# Nanobody designs against a Nocardia DUF4254 domain-containing protein

The starting design was a 113-residue nanobody (VHH) set against a largely helical surface of a DUF4254 domain-containing protein from Nocardia. All structures and binding outcomes described here were computed, not measured.

Target sequence: MIAIGPTADLPSKYQLLHACRGSVPAGHPLLDGAHRLAVLHARRWSSDRDGVDVVDQARTLLIAELDRWVTGRFPPAHGAASIHTETLGAVIDRLAYYTAAAEAAPNAAELRCLWRKLGELAVAYSDLAAEVRRGVRRLPGCS

Starting nanobody sequence: DVQLVESGGGLVQPGGSLRLSCAASESTIKDYAMAWYRQGPGEQRELVAVIFTDGYTVYADSVKGRFTISRDNAKNMVYLLMSNLRPEDTAVYYCNRGRTAPWGQGTQVTVSS

Predicted structure:
């Protein structure tokens, strides 16, 4: 059982990956959000055009909720500029996508590709989380 | 095309409750995720709640714990139970299966003391 509390720090990349797969009990807003986003990504595949639209709107709501929690818990440092970078909610959404896609992968080649992307995103999450804890946000890598 | 008719709106005091209904007339809703939206004065229409075919639900943070979406596939109905209503919940409420599907007329909810 991974410890969870209402004033908890940001989860580790491992906690998030487990939550996307439903392996971590609910309680942390970001872990709950990760699991819910993974469920939504899985539902997207069985949806028609209108259903895809509804799923994508629901994901947008959840991403915004996660980002509000992050900002409320880890406000930017005094004088830090608000930057249009990929947010923690957006990175968590992509982790959830690739987790759901990997669980549905039709063959080993696709699975290996998805796992590689999960690894890259997990590192990106850890880097961004460290910046968020310090109250610093980076500019996008391309201007 | 599916015709959706929203009803159950009205004027209520803060803290009050309402139950909105959405009736589909032409085809069954059982195969679709269904959603409630709302549009306040001078605002864009926003998603309030979603219910999927298996009963999984998603709520906007502003209504979580106060609103409950449900469906009755046999009656071809979707519901929104709203409790502990606040002035900021004042809006026209719409039911739909996606933003590109035709919209009904909506049902007005007004929360005022």
């Amino acid at each position: 059982m991974i410890a969870i509390g209402p004033t908890a720090d940001l989860p580790s990349k491992y906690q998030l990956l487990h939550a996307c797969r439903g392996s971590v009990p609910a309680g942390h807003p970001l872990l709950d959000g990760a699991h819910r986003l993974a469920v939504l990504h899985a539902r997207r595949w069985s949806s028609d055009r209108d259903g895809v639209d509804v799923v994508d709107q629901a994901r947008t709501l959840l991403i915004a909720e996660l980002d509000r929690w992050v900002t409320g818990r880890f406000p930017p440092a005094h004088g830090a500029a608000s930057i249009h970078t990929e947010t923690l909610g957006a990175v968590i959404d992509r982790l959830a996508y690739y987790t759901a896609a990997a669980e549905a992968a039709p063959n080993a080649a696709e699975l290996r590709c998805l796992w590689r992307k999960l690894g890259e995103l997990a590192v990106a999450y850890s880097d961004l989380a460290a910046e968020v804890r310090r109250g610093v946000r980076r500019l996008p890598g391309c201007s | 095309d599916v015709q959706l008719v929203e009803s159950g709106g009205g004027l209520v005091q803060p803290g009050g409750s309402l139950r909105l209904s959405c009736a589909a007339s032409e085809s069954t809703i059982k195969d679709y995720a269904m959603a409630w939206y709302r549009q306040g004065p001078g605002e864009q229409r926003e998603l309030v709640a979603v219910i999927f075919t298996d009963g999984y639900t998603v709520y906007a943070d502003s209504v979580k714990g106060r609103f409950t979406i449900s469906r009755d596939n046999a009656k071809n109905m979707v519901y929104l139970l709203m409790s502990n209503l606040r002035p900021e919940d004042t809006a026209v409420y719409y039911c739909n299966r996606g933003r590109t599907a035709p919209w009904g007329q909506g049902t007005q909810v007004t929360v005022s003391s």

Residues are numbered sequentially along each chain, not by an antibody scheme. The binder's CDR3 formed salt bridges from Arg97 and Arg99 to target Asp50 and Asp53. In CDR2, Phe52 lay against target Leu40, Arg43 and Val55, while Asp54 paired with target Arg43. Framework residues Tyr37, Leu47 and Ala60 covered target Gln57 and Leu61. Each design was made from, and compared with, the best one so far, called the template.

Design 1. With Y32R, the binder was predicted to engage the target more strongly. Tyr32 in CDR1 had only grazed Asp48, in a target loop, whereas Arg32 formed a salt bridge with it. A long, positive side chain probably suited this acidic spot. This design became the template.

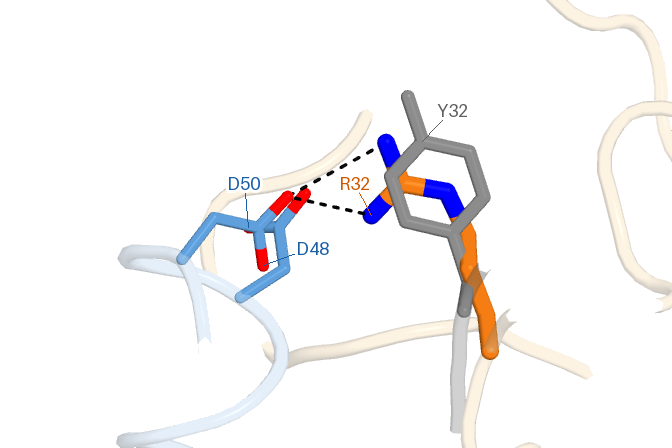
Y32R near target Asp48 and Asp50, with the old side chain in gray, the new one in orange and target residues in blue. Here and below, any dashes link polar atoms that lie close in one sampled model; the text follows the consensus of the predictions, so the two can differ.

Design 2. The edits were R32T/T100I, and predicted affinity fell sharply. Thr32 made no lasting contact in place of the salt bridge to target Asp48. In CDR3, Ile100 rested against target Arg49 but could not keep the hydrogen bond from Thr100 to target Asp50. Either loss could have contributed, and the template was retained.

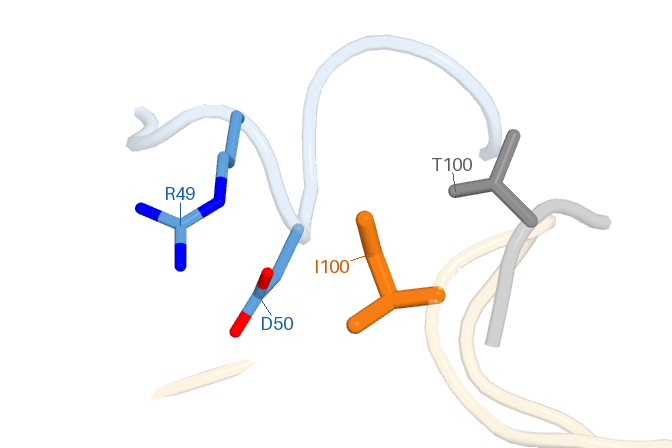
T100I beside target Arg49 and Asp50.

Design 3. Benchmarked against the template, R99Q ranked lower for predicted binding. Gln99 still lay against target Asp53 and Gln57 and hydrogen-bonded to Asp53, but the salt bridge to Asp53 and a hydrogen bond to Gln57 were gone. A neutral amide appeared to be an incomplete substitute for the charge, and Arg99 stayed.

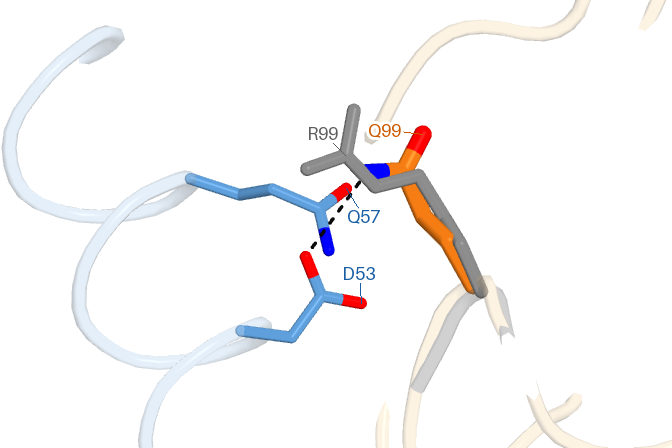
R99Q beside target Asp53 and Gln57.

Design 4. R99I was modeled and appeared to impair binding severely. Ile99 kept the backbone hydrogen bond and some packing with target Asp53, but lost the salt bridge and its contact with target Gln57. A short, branched hydrocarbon offers nothing to a carboxylate, which may explain why it fared worse than glutamine. The edit was dropped.

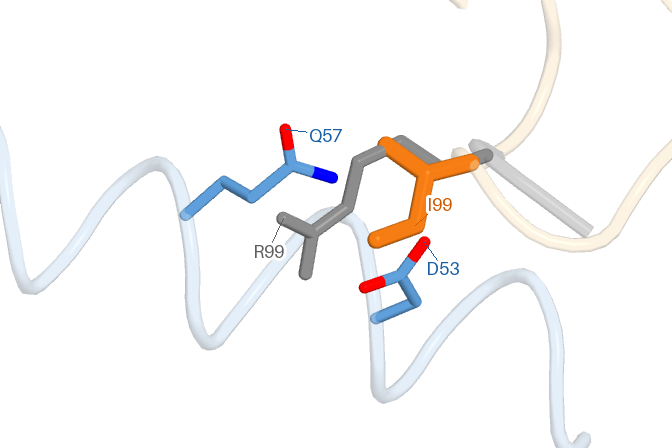
R99I with target Asp53 and Gln57.

Design 5. Once the binder took on F52D, its engagement with the target was expected to improve. Phe52 had covered target Leu40, Arg43, Val55 and Ala58, whereas Asp52 formed salt bridges with target Arg36 and Arg43. Binder Asp54 also gained a bridge to Arg36, and binder Val50 reached target Ala58, although Tyr56 left Arg43. Charge pairing seemed to outweigh the lost nonpolar contact, and this design became the template.

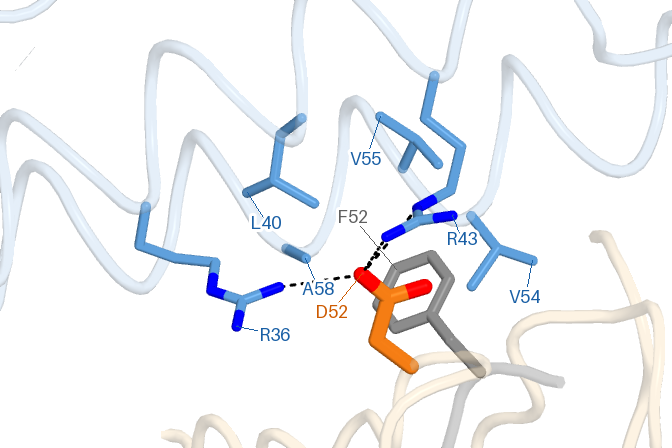
F52D among target Arg36, Leu40, Arg43, Val54, Val55 and Ala58.

Design 6. R99Q was entered again, now alongside Asp52, and modeled affinity worsened greatly. Gln99 kept the backbone hydrogen bond to target Asp53 and hydrogen-bonded to target Gln57, but again lacked the salt bridge. The contacts did not show why the penalty was larger this time. The template kept Arg99.

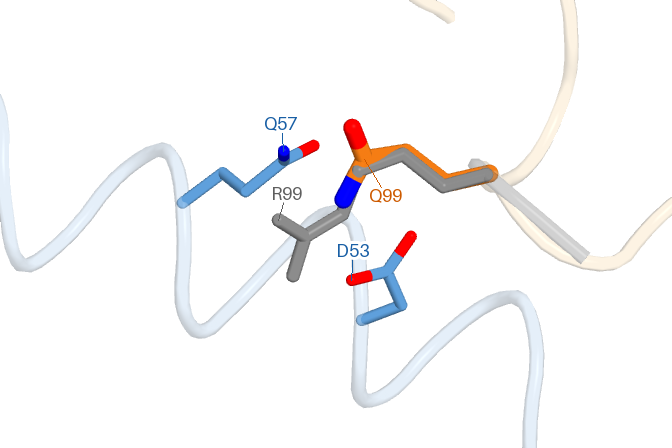
R99Q next to target Asp53 and Gln57.

Design 7. Compared with the template, G98H ranked far lower for predicted binding. Gly98 in CDR3 had sat just at the edge of contact with target Asp50, Asp53 and Val54. The variant could not be placed reliably, so its contacts were unknown. A ring may have crowded the site or disturbed a loop shape that glycine allowed, and the edit was set aside.

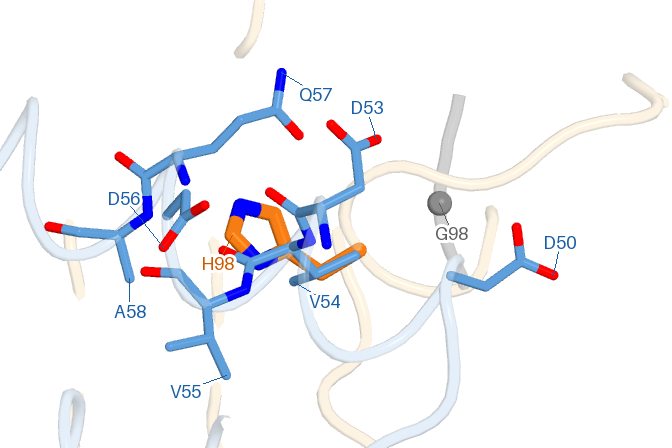
G98H, laid onto the earlier design's pose, near target Asp50, Asp53, Val54 and Gln57.

Design 8. The model of D52Y/A101S indicated much weaker binding. Tyrosine removed the charge that had paired with target Arg36 and Arg43, while binder Ala101 had only skimmed target Asp50. No dependable binding arrangement emerged, and the decline could not be assigned to either edit. Neither was kept.

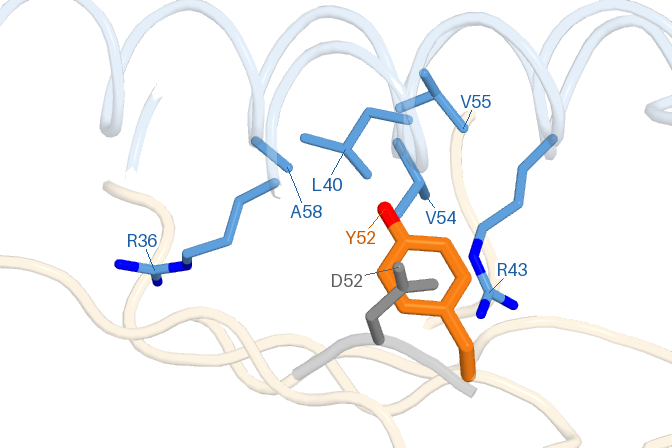
D52Y with target Arg36, Leu40, Arg43 and Val55.

Design 9. On taking on D52T, the binder was predicted to engage the target less well. Thr52 still touched target Arg43 but formed no salt bridges, and binder Asp54 lost its bridge to target Arg36. Binder Arg32 gained a bridge to target Asp50, and binder Tyr56 and Val58 reached target Leu40 and Leu62, evidently without making up the difference. Threonine offered neither charge nor much surface, and Asp52 remained.

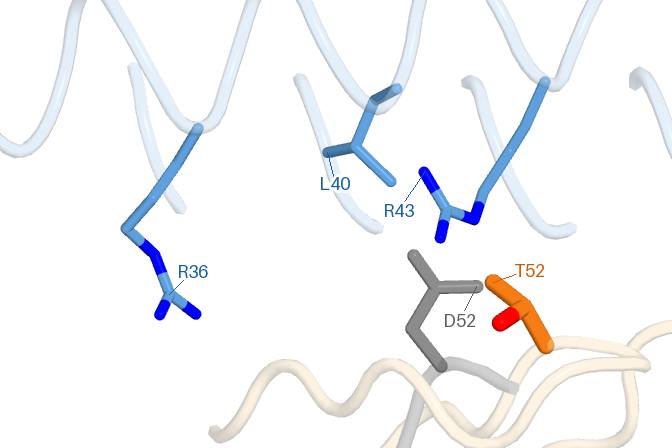
D52T facing target Arg36, Leu40 and Arg43.

Design 10. For V58L/R97N, computed affinity dropped steeply. Binder Leu58 kept the contacts of valine with target Ala58 and Leu61 and added Leu62. Asn97, however, lost the salt bridge to target Asp50 and merely brushed target Gly51 and Val54. Binder Arg99 also lost its backbone hydrogen bond to target Asp53. These CDR3 losses were the likelier cause, although the edits were not separated, and both were discarded.

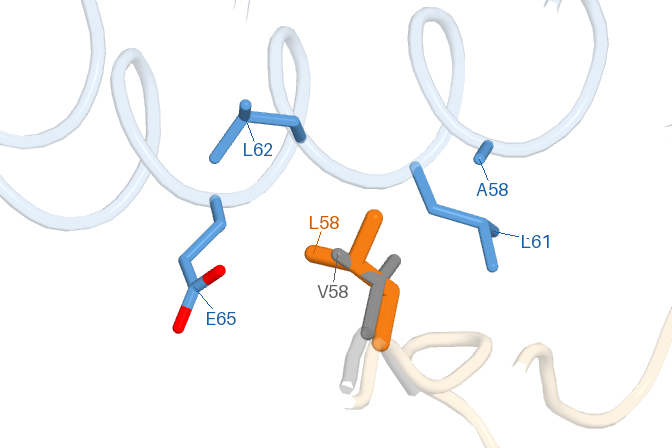
V58L near target Ala58, Leu61, Leu62 and Glu65.

Design 11. Set against the template, R97L ranked much lower for predicted binding. Arg97 had both lain against target Asp50 and formed a salt bridge with it, whereas Leu97 hardly reached that residue or its neighbors. Binder Tyr37 also lost its packing against target Gln57. This single edit suggested that the position needed length and positive charge, and Arg97 was retained.

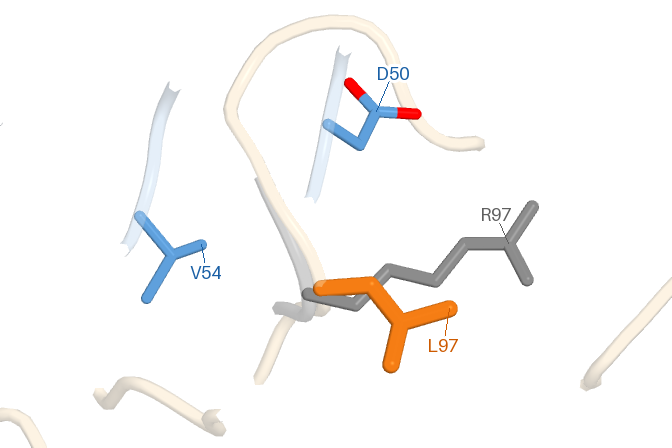
R97L beside target Asp50 and Val54.

Design 12. The reversion R32Y was modeled and appeared to weaken binding greatly. The salt bridge to target Asp48 gave way to a glancing tyrosine contact, mirroring design 1. The charge pair thus seemed to matter with the altered CDR2 as well, and the template was unchanged.

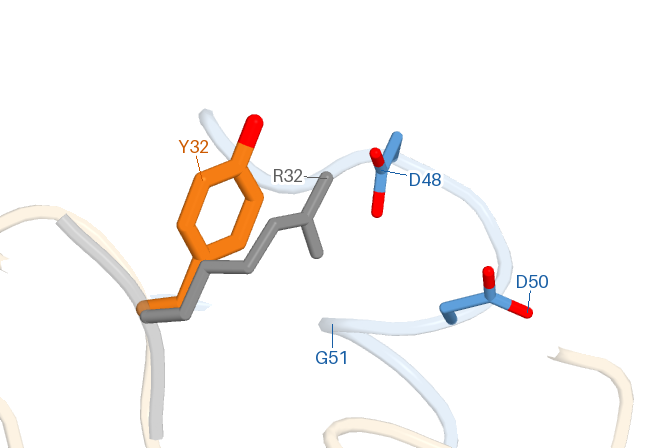
R32Y near target Asp48, Asp50 and Gly51.

Design 13. With R32Y/R99S, engagement was expected to be heavily impaired. The edits removed the arginines that had paired with target Asp48 and Asp53, and the model settled on no trustworthy placement. The result agreed with the earlier single edits at both positions but did not isolate the effect of serine. The pair was not carried forward.

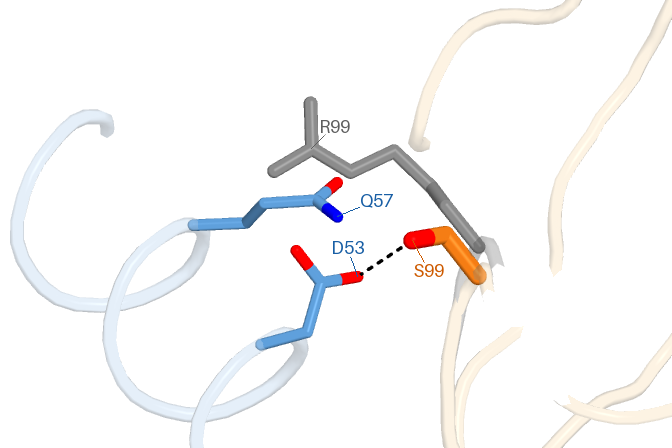
R99S with target Asp53 and Gln57.

Design 14. The edits were D52W/Y56F, and predicted affinity improved. Trp52 gave up the salt bridges of aspartate but spread across target Leu40, Arg43, Val54 and Val55. Where Tyr56 had touched only target Arg36, Phe56 also covered Val39, Leu40 and Arg43. The backbone of binder Thr57 gained a hydrogen bond to Arg36, and binder Val58 and Ala60 reached target Leu62 and Leu61, while binder Asp54 lost its bridge to Arg36. Burying nonpolar residues and the arginine stems under rings probably outweighed the lost charge pairs. Neither edit could be credited alone, and both entered the template.

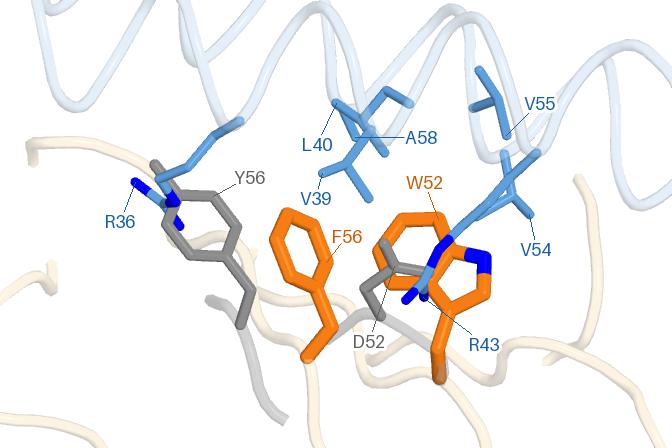
D52W/Y56F against target Arg36, Val39, Leu40, Arg43, Val54 and Val55.

Design 15. Relative to the new template, F56S ranked lower for predicted binding. Ser56 hydrogen-bonded to target Arg43 but gave up the ring's broad contact with target Arg36, Val39, Leu40 and Arg43. Binder Trp52 also traded target Val54 for Ala58. A small polar group apparently could not replace that coverage, so Phe56 stayed.

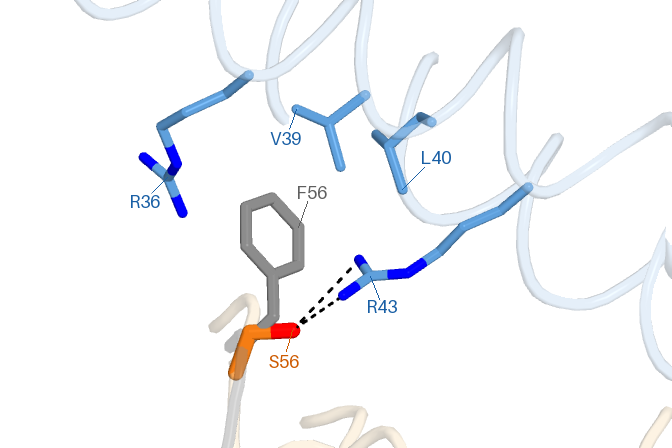
F56S beside target Arg36, Val39, Leu40 and Arg43.

Design 16. G98H was modeled on this template too, and it appeared to impair binding severely. His98 lay against target Asp50 and hydrogen-bonded to it, a closer contact than glycine had made. However, binder Arg97 and Arg99 lost their packing against target Asp50 and Asp53. The ring seemed to gain its contact at the expense of its neighbors, and Gly98 was kept.

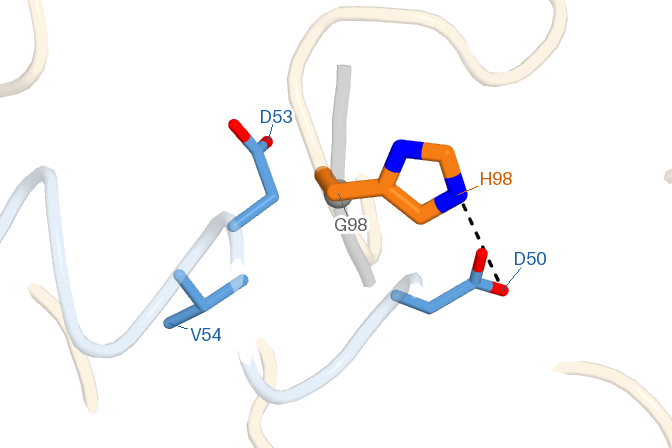
G98H near target Asp50, Asp53 and Val54.

Design 17. If the binder carried V58N/R99S, its predicted engagement was far weaker. The edits put a polar amide where binder Val58 had met target Ala58, Leu61 and Leu62, and removed the charge that paired with target Asp53. The complex was too uncertain to supply contacts or to divide the effect between the edits. Neither was adopted.

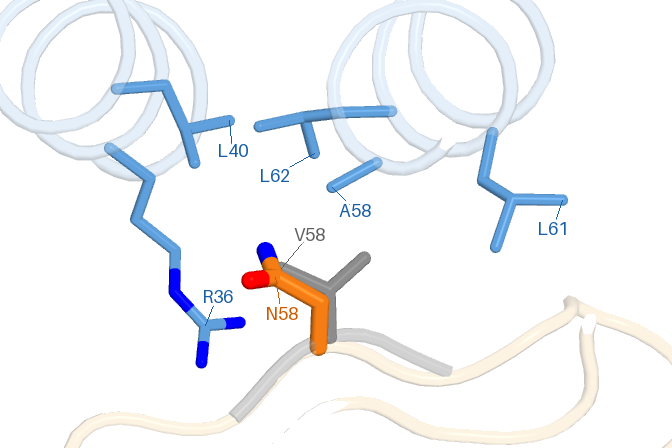
V58N with target Ala58, Leu61 and Leu62.

Design 14 was the best overall, differing from the start by Y32R/F52W/Y56F. Its predicted binding was far better than that of the starting design, and its interface was modeled with confidence.

Final nanobody sequence: DVQLVESGGGLVQPGGSLRLSCAASESTIKDRAMAWYRQGPGEQRELVAVIWTDGFTVYADSVKGRFTISRDNAKNMVYLLMSNLRPEDTAVYYCNRGRTAPWGQGTQVTVSS

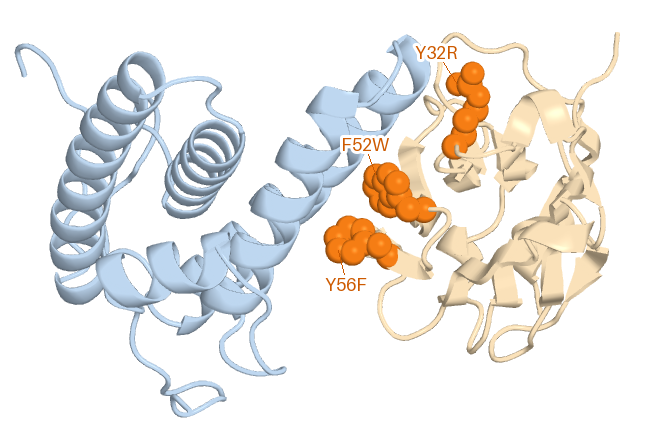
The whole final complex, with the target in pale blue, the binder in pale orange and the side chains that differ from the start as orange spheres.

Taken together, the predictions favored long, positive side chains facing the target's acidic patch: binder Arg32, Arg97 and Arg99, opposite Asp48, Asp50 and Asp53. Every neutral replacement tried for these arginines came with weaker predicted binding, even when hydrogen bonds remained. Between Arg97 and Arg99, glycine was preferred to the bulkier histidine.

Across target Arg36, Val39, Leu40 and Arg43, the predictions favored broad aromatic coverage from binder Trp52 and Phe56 together. Aspartate at position 52 was an alternative that used the target's charges and outranked the original phenylalanine. A ring there was no guarantee, since the design containing Tyr52 fared poorly. Small neutral polar residues, threonine at 52 and serine at 56, were disfavored.

The best model also kept binder Tyr37, Leu47, Val58 and Ala60 over the helix bearing target Gln57, Ala58, Leu61 and Leu62, although none of these was edited alone. The predictions favored building on that base with arginines against the aspartates and rings over the nonpolar patch, and avoiding new contacts that displace those arginines.